User: What surface does this nanobody cover on its target, a bacterial DUF2019 domain-containing protein?
Target: MTIDEIKIAYRMHATAHGKATMTGDYKAANRSHDELVALVPVMRSFGEAGTAALRELTEDADEAVVCWSATHLLASDEGKALGALEPLARKPGPIGFNAKMVIQQWKKGELPLP
Starting nanobody: EVQLQESGGGLVQAGGSLRLSCAASGSISSNYAMGWYRQAPGKQREVVAVISSSGITDYVDSVKGRFTISRDNAKNTVYLQMNSLKPEDTAVYYCNVWRGPLYKFLEWGKGTLVTVSS

The predicted pose of the binder on its target:
Amino acid sequence: MTIDEIKIAYRMHATAHGKATMTGDYKAANRSHDELVALVPVMRSFGEAGTAALRELTEDADEAVVCWSATHLLASDEGKALGALEPLARKPGPIGFNAKMVIQQWKKGELPLP
Amino acid sequence: EVQLQESGGGLVQAGGSLRLSCAASGSISSNYAMGWYRQAPGKQREVVAVISSSGITDYVDSVKGRFTISRDNAKNTVYLQMNSLKPEDTAVYYCNVWRGPLYKFLEWGKGTLVTVSS
Repeated sequence: MTIDEIKIAYRMHATAHGKATMTGDYKAANRSHDELVALVPVMRSFGEAGTAALRELTEDADEAVVCWSATHLLASDEGKALGALEPLARKPGPIGFNAKMVIQQWKKGELPLP
Repeated sequence: EVQLQESGGGLVQAGGSLRLSCAASGSISSNYAMGWYRQAPGKQREVVAVISSSGITDYVDSVKGRFTISRDNAKNTVYLQMNSLKPEDTAVYYCNVWRGPLYKFLEWGKGTLVTVSS
């Protein structure tokens, strides 16, 4: 897969995960979750190009894409990742709740990252 | 494997209260969150309330101030205290559990019916 193909797939699965979480469509949510987790080692194999792709994804219009990509970016660029997560964490809803938990677990050194 | 069993549903008059319980069998780690969704007749299922293992909560706006989610980690049980019930709260209520902050759902309950009469 190229970096451009990876970014497209990442957006698609993160958007699908966000929608499925809102409605409790757990089979669709889990499928998209597993696809996103599987993309992380592929993105990391591109080195800095993969990190740059995550930074770009943190600026997406879809808050689910931002939450996912900022979470995956934490270990490589904490400042950019927290800058994207903190505004989300102030919002109500499942994505804001996710962002709160990500920040809390990161600061405690307990966040399980791929 | 986690299995979930909801209880506490029933028929109640508007203005009344109910407490839903959801007991999880199996091991639930510090990374698990639990929550309640509901599906009213003819409507799409929606999130109602969620709680992390550390006690972070969130609610849909329509239930804020009326519903309280809590958990007892020793009993692997989540509760939904529903006060000031309205006819629009009539729905099947489902509990769920998911792992990690960017969640993979582990289990979904069978649901418990709440009917609020006017």

Model: A mostly helical one. The binder's CDR2 covers target F97 and M101, CDR3 stretches from target L111 past W68 to N30, and the framework meets the target's T21 to G24 stretch. Numbering is sequential along each chain, not an antibody scheme. All structures and outcomes here are computed, not measured.

User: In the first trial, does S52K+S54G+P101R+F105M bind more tightly or more loosely?

Model: Far more loosely, by prediction. Originally, binder S52 touches target F97 and M101, S54 hydrogen-bonds to target Q104, and P101 and F105 make largely nonpolar contacts. The variant has no reliable placement, so no swap can be singled out.

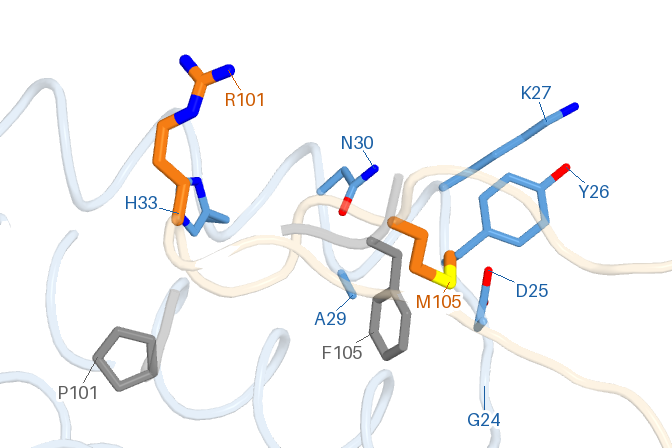
P101R+F105M overlaid on the earlier pose near target Y26, A29 and N30, with old side chains gray, new ones orange and target residues blue. Only one of the repeated predictions is pictured each time, with dashes for its possible hydrogen bonds; the text follows the consensus of the predictions, so the two can differ.

User: Does S52D+D58Q+F105H make it less effective?

Model: Yes, much less, the prediction says. Binder D52 gains a salt bridge to target K100 and H105 a hydrogen bond to target T21, but the pose shifts. Position 52 leaves target M101 and position 58 leaves F97, suggesting that polar gains cannot replace nonpolar coverage.

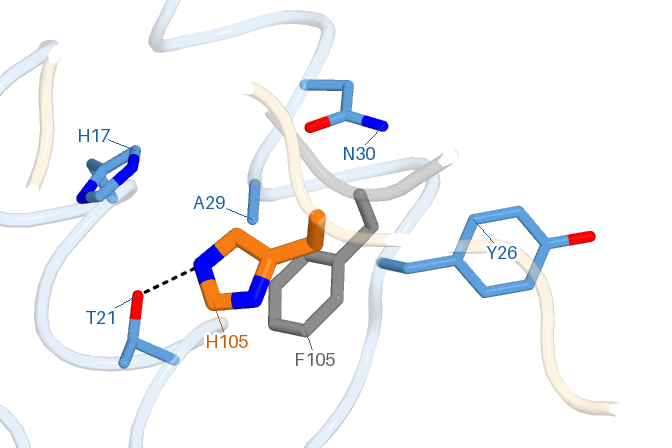
F105H beside target T21, Y26, A29 and N30.

User: What should N31H+I51T+S52P+D58I do?

Model: It is expected to diminish binding sharply, and no dependable pose emerges. Binder N31 and I51 only graze the target, whereas S52 and D58 both touch target F97, making those swaps likelier suspects.

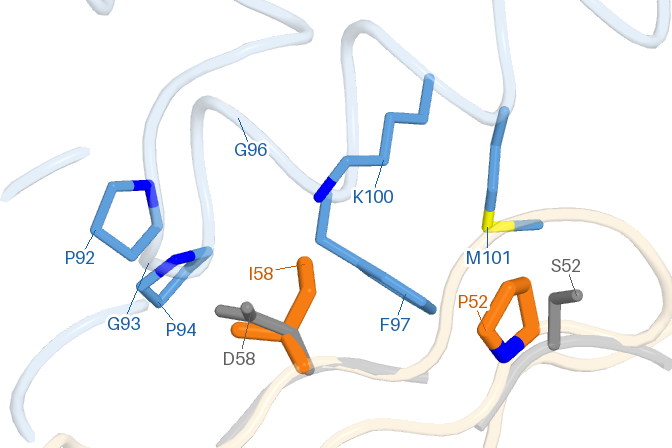
D58I+S52P overlaid on the earlier pose near target G93 and F97.

User: How does S52V+Y103H+K104Q rate for affinity?

Model: Strongly negative, as modelled. Binder V52 loses target F97, Q104 reduces a salt bridge with target D34 to a hydrogen bond, and H103 adds a hydrogen bond to target N98. The pose moves, breaking framework Y37's bond to target T21.

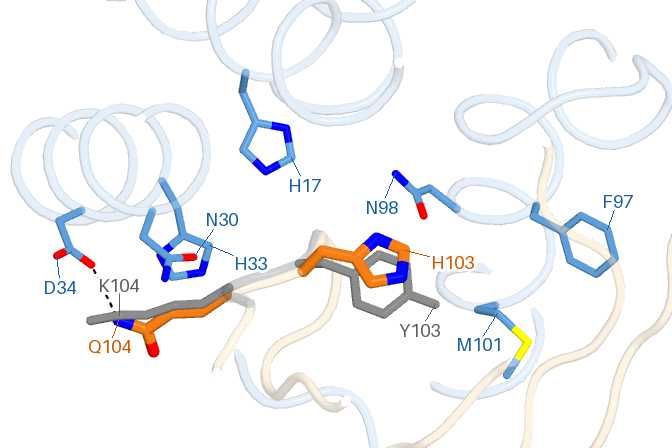
Y103H+K104Q near target H17, D34 and N98.

User: Is A33V+I51M+K104F tighter or looser?

Model: Neither; predicted binding is about the same. Binder V33 keeps target F97 and M101, and M51 stays peripheral. F104 gives up the salt bridge but still lies against target N30 and H33, so that charge appears dispensable.

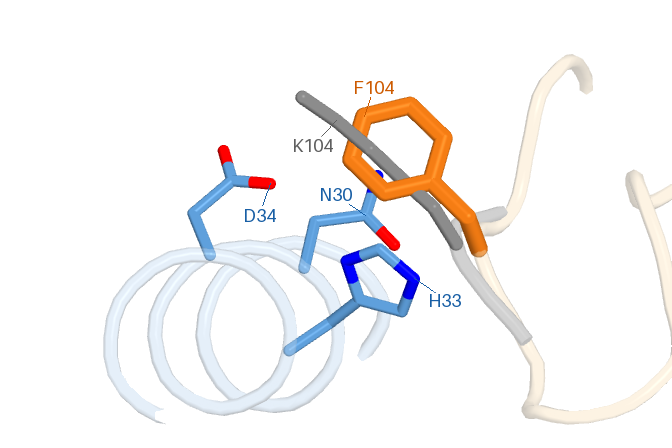
K104F beside target N30, H33 and D34.

User: Does V50M+S52L+D58V reduce its effectiveness?

Model: Yes, greatly, in the prediction. Binder M50 adds target P94 and L52 keeps serine's partners, but V58 cannot hydrogen-bond to target G93's backbone. Nearby binder S54 and I56 lose contacts too, perhaps because extra bulk displaces CDR2.

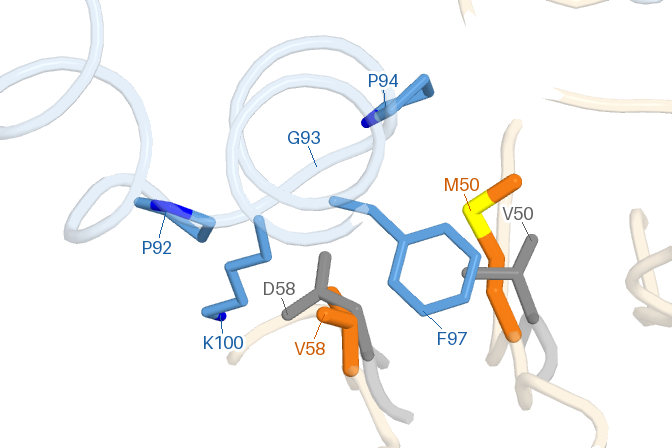
D58V+V50M near target G93, P94 and F97.

User: What is expected from V50R+S52M+D58I+P101R?

Model: Much weaker predicted binding, with no trustworthy pose. Arginines replace binder residues facing target F97 and V102, plausibly putting charge against a greasy surface.

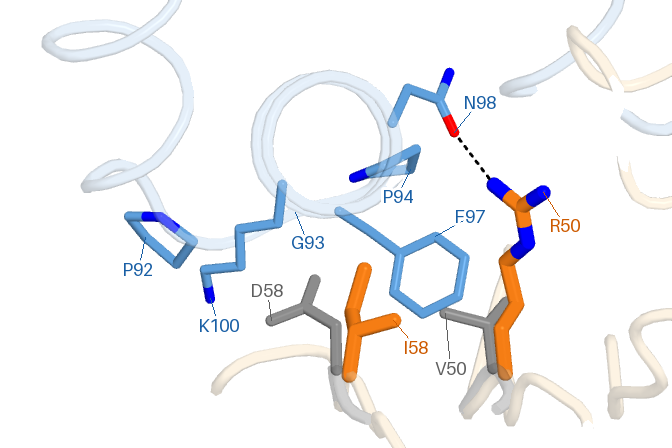
D58I+V50R near target G93, P94 and F97.

User: Is the trial of Y103L positive, negative or null?

Model: Positive for predicted affinity, so it becomes the working design. Leucine keeps tyrosine's backbone bond to target H17 and its contact with N98, and also reaches M101. Binder V47 and L102 gain backbone bonds to target M22 and H17, respectively, suggesting the smaller side chain lets the binder settle.

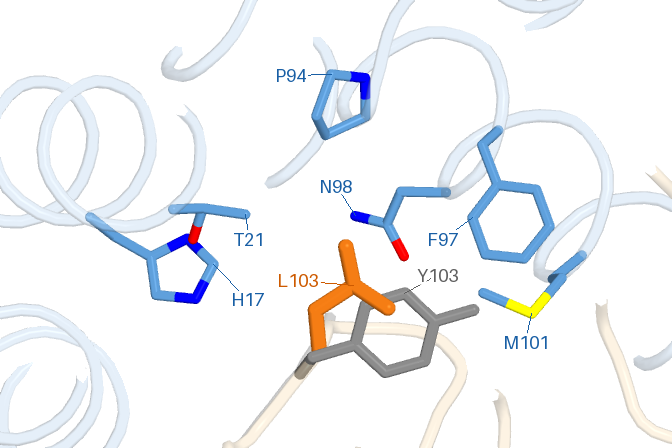
Y103L near target H17, N98 and M101.

User: Does I56V+W98F+P101L+L102T tighten or loosen binding?

Model: It loosens predicted binding drastically. Binder F98 and L101 gain contacts, but the shorter V56 only brushes target F97, and polar T102 abandons target W68 and T71. The framework also loses target T23.

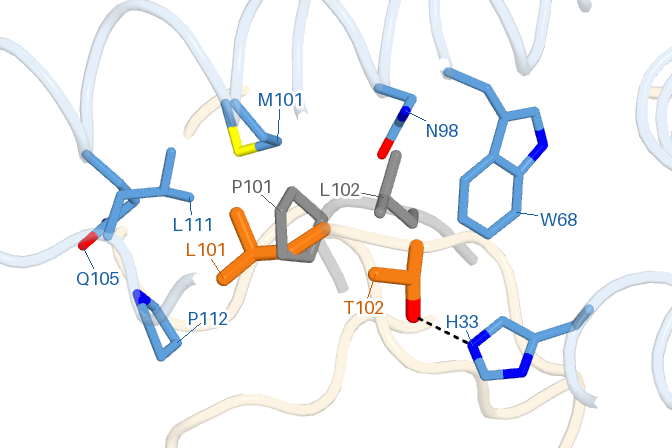
P101L+L102T near target H33, W68 and N98.

User: Does L102F make the working design less effective?

Model: Yes, by prediction. The ring keeps target W68 and T71 and adds H33, but leucine's backbone bonds to target H17 and N98 disappear. This loop may accommodate the ring poorly.

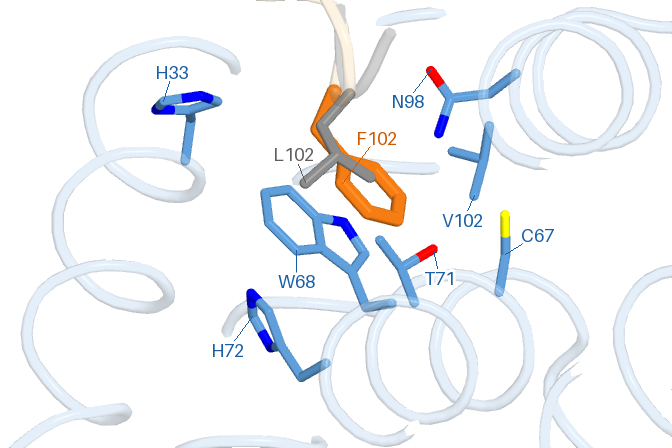
L102F near target H33, W68 and T71.

User: What effect should R99E+L102F+L103P have?

Model: It is expected to enhance binding, and all three swaps are carried forward. Binder F102 now nestles among target H17, C67, W68, T71, N98 and V102, while P103 keeps the backbone bond to target H17 and touches T21. Proline may shape the loop to seat the ring, though E99, without lasting target contact, could contribute.

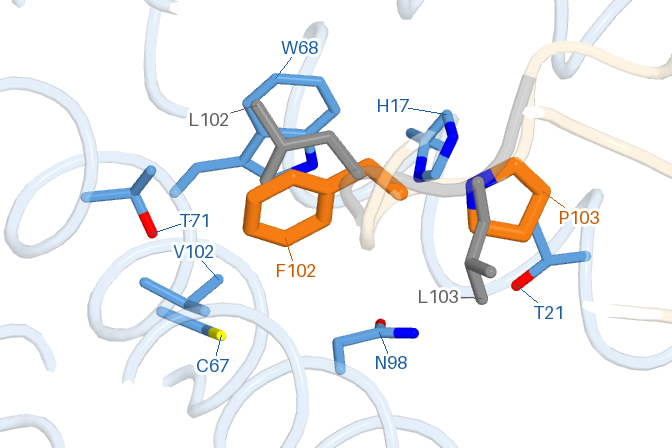
L102F+L103P near target H17, T21 and W68.

User: How does S54D+P103Y+K104Y rate?

Model: Negative, as computed. Binder D54 trades a hydrogen bond to target Q104 for a salt bridge with K108, binder Y104 loses target D34, and Y103 adds target P94. Losing proline's rigidity may matter, but the contacts don't settle it.

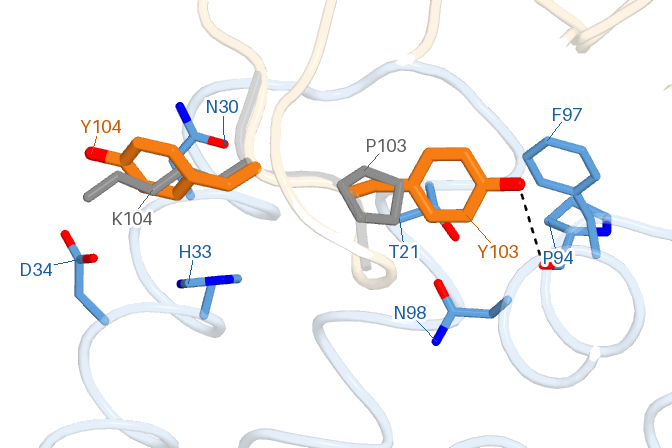
P103Y+K104Y near target T21, H33 and P94.

User: Is N31S+A33R+I51S+F105Y tighter or looser?

Model: Far looser, the prediction says. Binder S31 loses target Q105, and R33 bonds to it but leaves target F97 and M101, a nonpolar patch that probably disfavors arginine. Binder S51 makes no lasting contact, while Y105 keeps phenylalanine's.

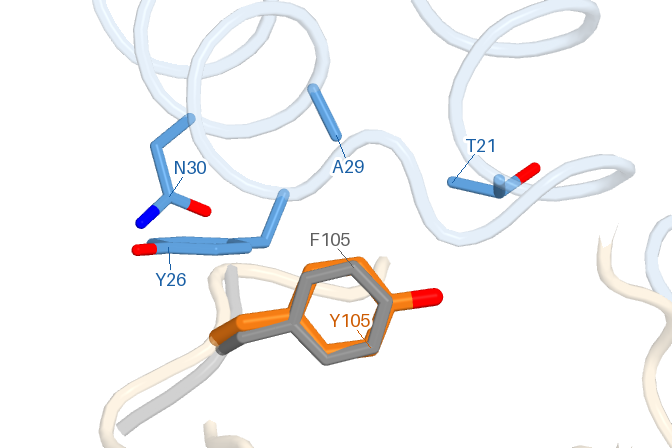
F105Y beside target Y26, A29 and N30.

User: Does D58S cost any effectiveness?

Model: No; it is predicted to be about equally effective. Serine preserves the hydrogen bond to target G93's backbone and the F97 contact, so a small polar group apparently suffices. The working design keeps aspartate.

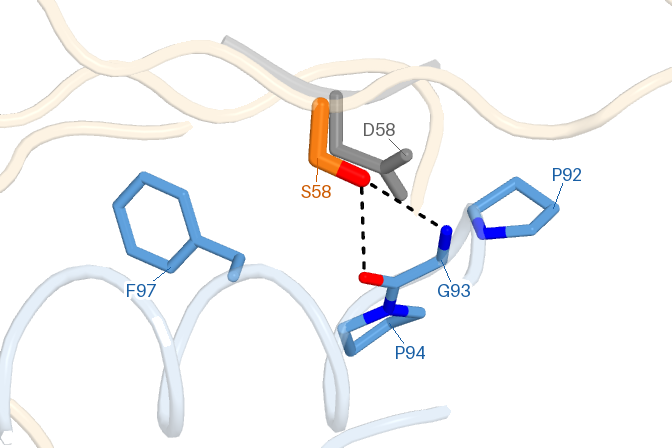
D58S near target G93 and F97.

User: What should Y32F+I56E+G100E+F105Y do?

Model: Little change in binding is expected. Binder E56 gives up target F97, K100 and M101 but hydrogen-bonds to Q104, while E100 gains target M101 and Q105, possibly compensating. Binder F32 has no lasting contact, and Y105 again matches phenylalanine.

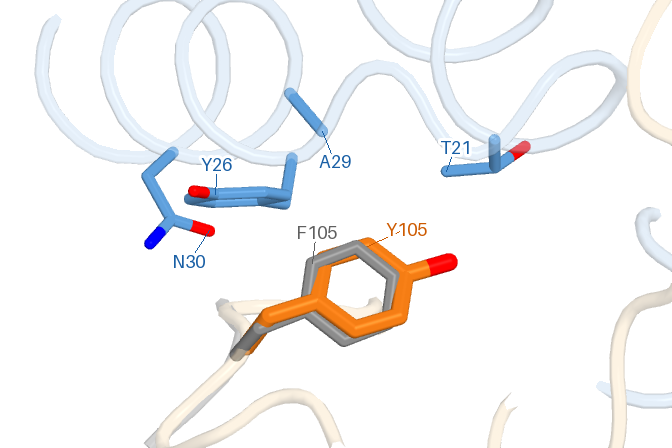
F105Y near target T21, Y26 and N30.

User: How would you rate T57R+F102V+K104R?

Model: Negative for predicted affinity. Binder R57 stays peripheral and R104 preserves the salt bridge. Binder V102 retains only target W68 from the ring's pocket, making underfilling the likeliest cause.

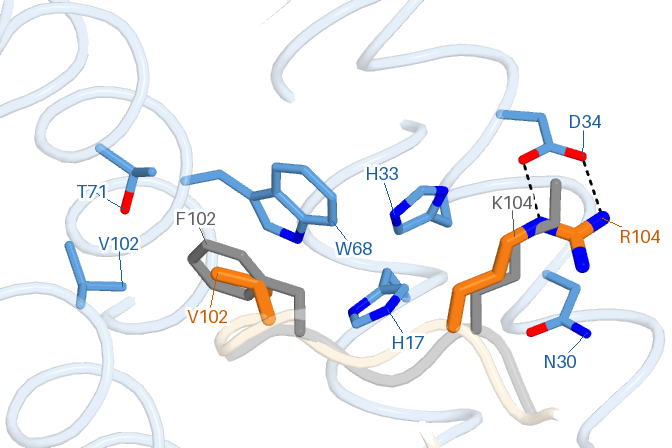
F102V+K104R near target D34, W68 and T71.

User: Does P101H+F102Y+P103D bind more tightly or more loosely?

Model: Much more loosely, as modelled. Binder H101 leaves target M101 and L111, Y102 retains only target T71, and D103 loses the backbone bond to target H17. Added polarity and the loss of both prolines probably unseat the loop.

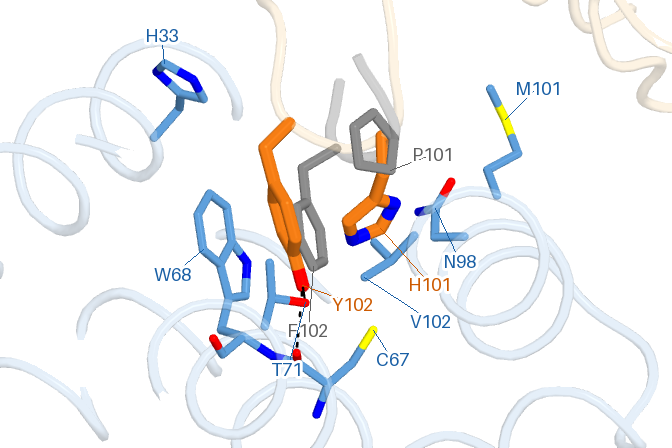
F102Y+P101H near target C67, W68 and T71.

User: Does I28L+S54D+W98F+K104Y make it less effective?

Model: No, more effective by prediction, and it becomes the working design. Binder D54 forms a salt bridge with target K108, F98 keeps target F97, and Y104 loses target D34 but holds N30 and H33. Binder L28 makes no lasting contact. S54D and K104Y also appeared in a setback with P103Y, so context matters and no single swap earns the credit.

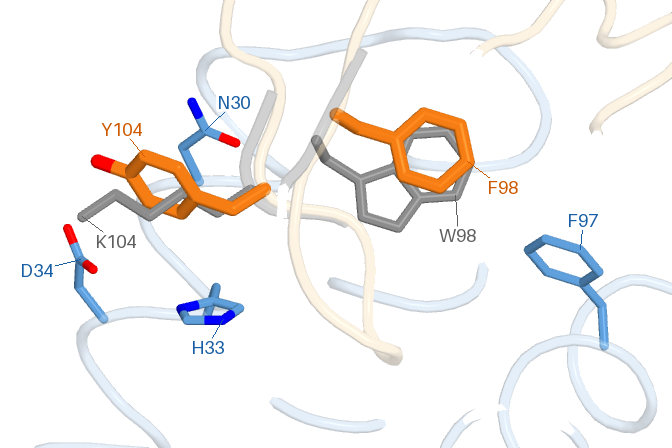
K104Y+W98F near target N30, H33 and F97.

User: What is the expected effect of Y104V?

Model: It is expected to diminish binding. Valine still touches target H33 but loses N30, apparently being too short to span both.

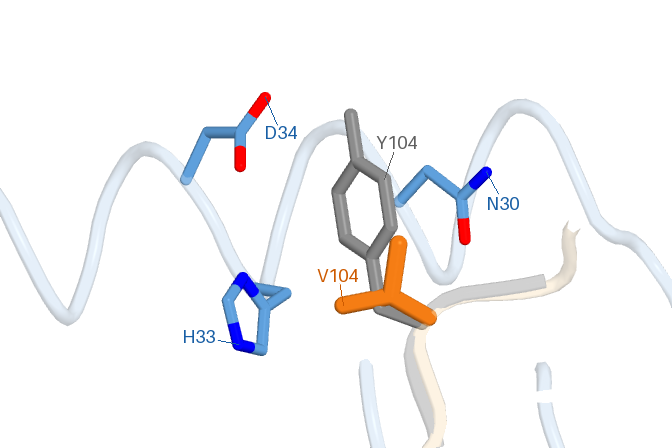
Y104V beside target N30, H33 and D34.

User: Which design comes out best?

Model: The one carrying I28L+S54D+W98F+R99E+L102F+Y103P+K104Y, predicted to bind far better than the start, with a confidently modelled interface.
Final nanobody: EVQLQESGGGLVQAGGSLRLSCAASGSLSSNYAMGWYRQAPGKQREVVAVISSDGITDYVDSVKGRFTISRDNAKNTVYLQMNSLKPEDTAVYYCNVFEGPFPYFLEWGKGTLVTVSS

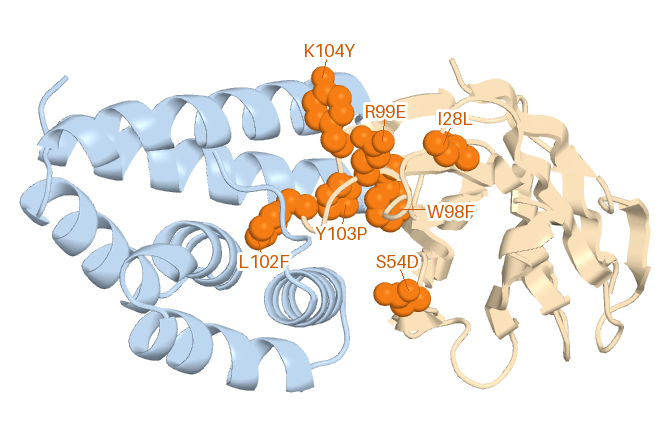
The final complex, target pale blue and binder pale orange, with side chains changed from the start as orange spheres.

User: What does this target want from a binder?

Model: The predictions favor nonpolar coverage of target F97, M101 and the pocket by W68, edged with hydrogen bonds. In the binder's CDR3, that means phenylalanine at 102 between prolines at 101 and 103, a long or aromatic side chain at 104, and aromatics at 98 and 105. In CDR2, they favor V50, a small S52, and aspartate or serine at 58 for target G93, with D54 suiting target K108. Framework Y37, Q44, R45, V47 and W108 hold the target's T21 to Y26 stretch.

They disfavor valine at 104, and phenylalanine at 102 without its accompanying swaps. Replacing S52 or P101, shrinking 102, or putting arginine at 33 or 50 also accompanies weaker predicted binding every time, though always alongside other swaps.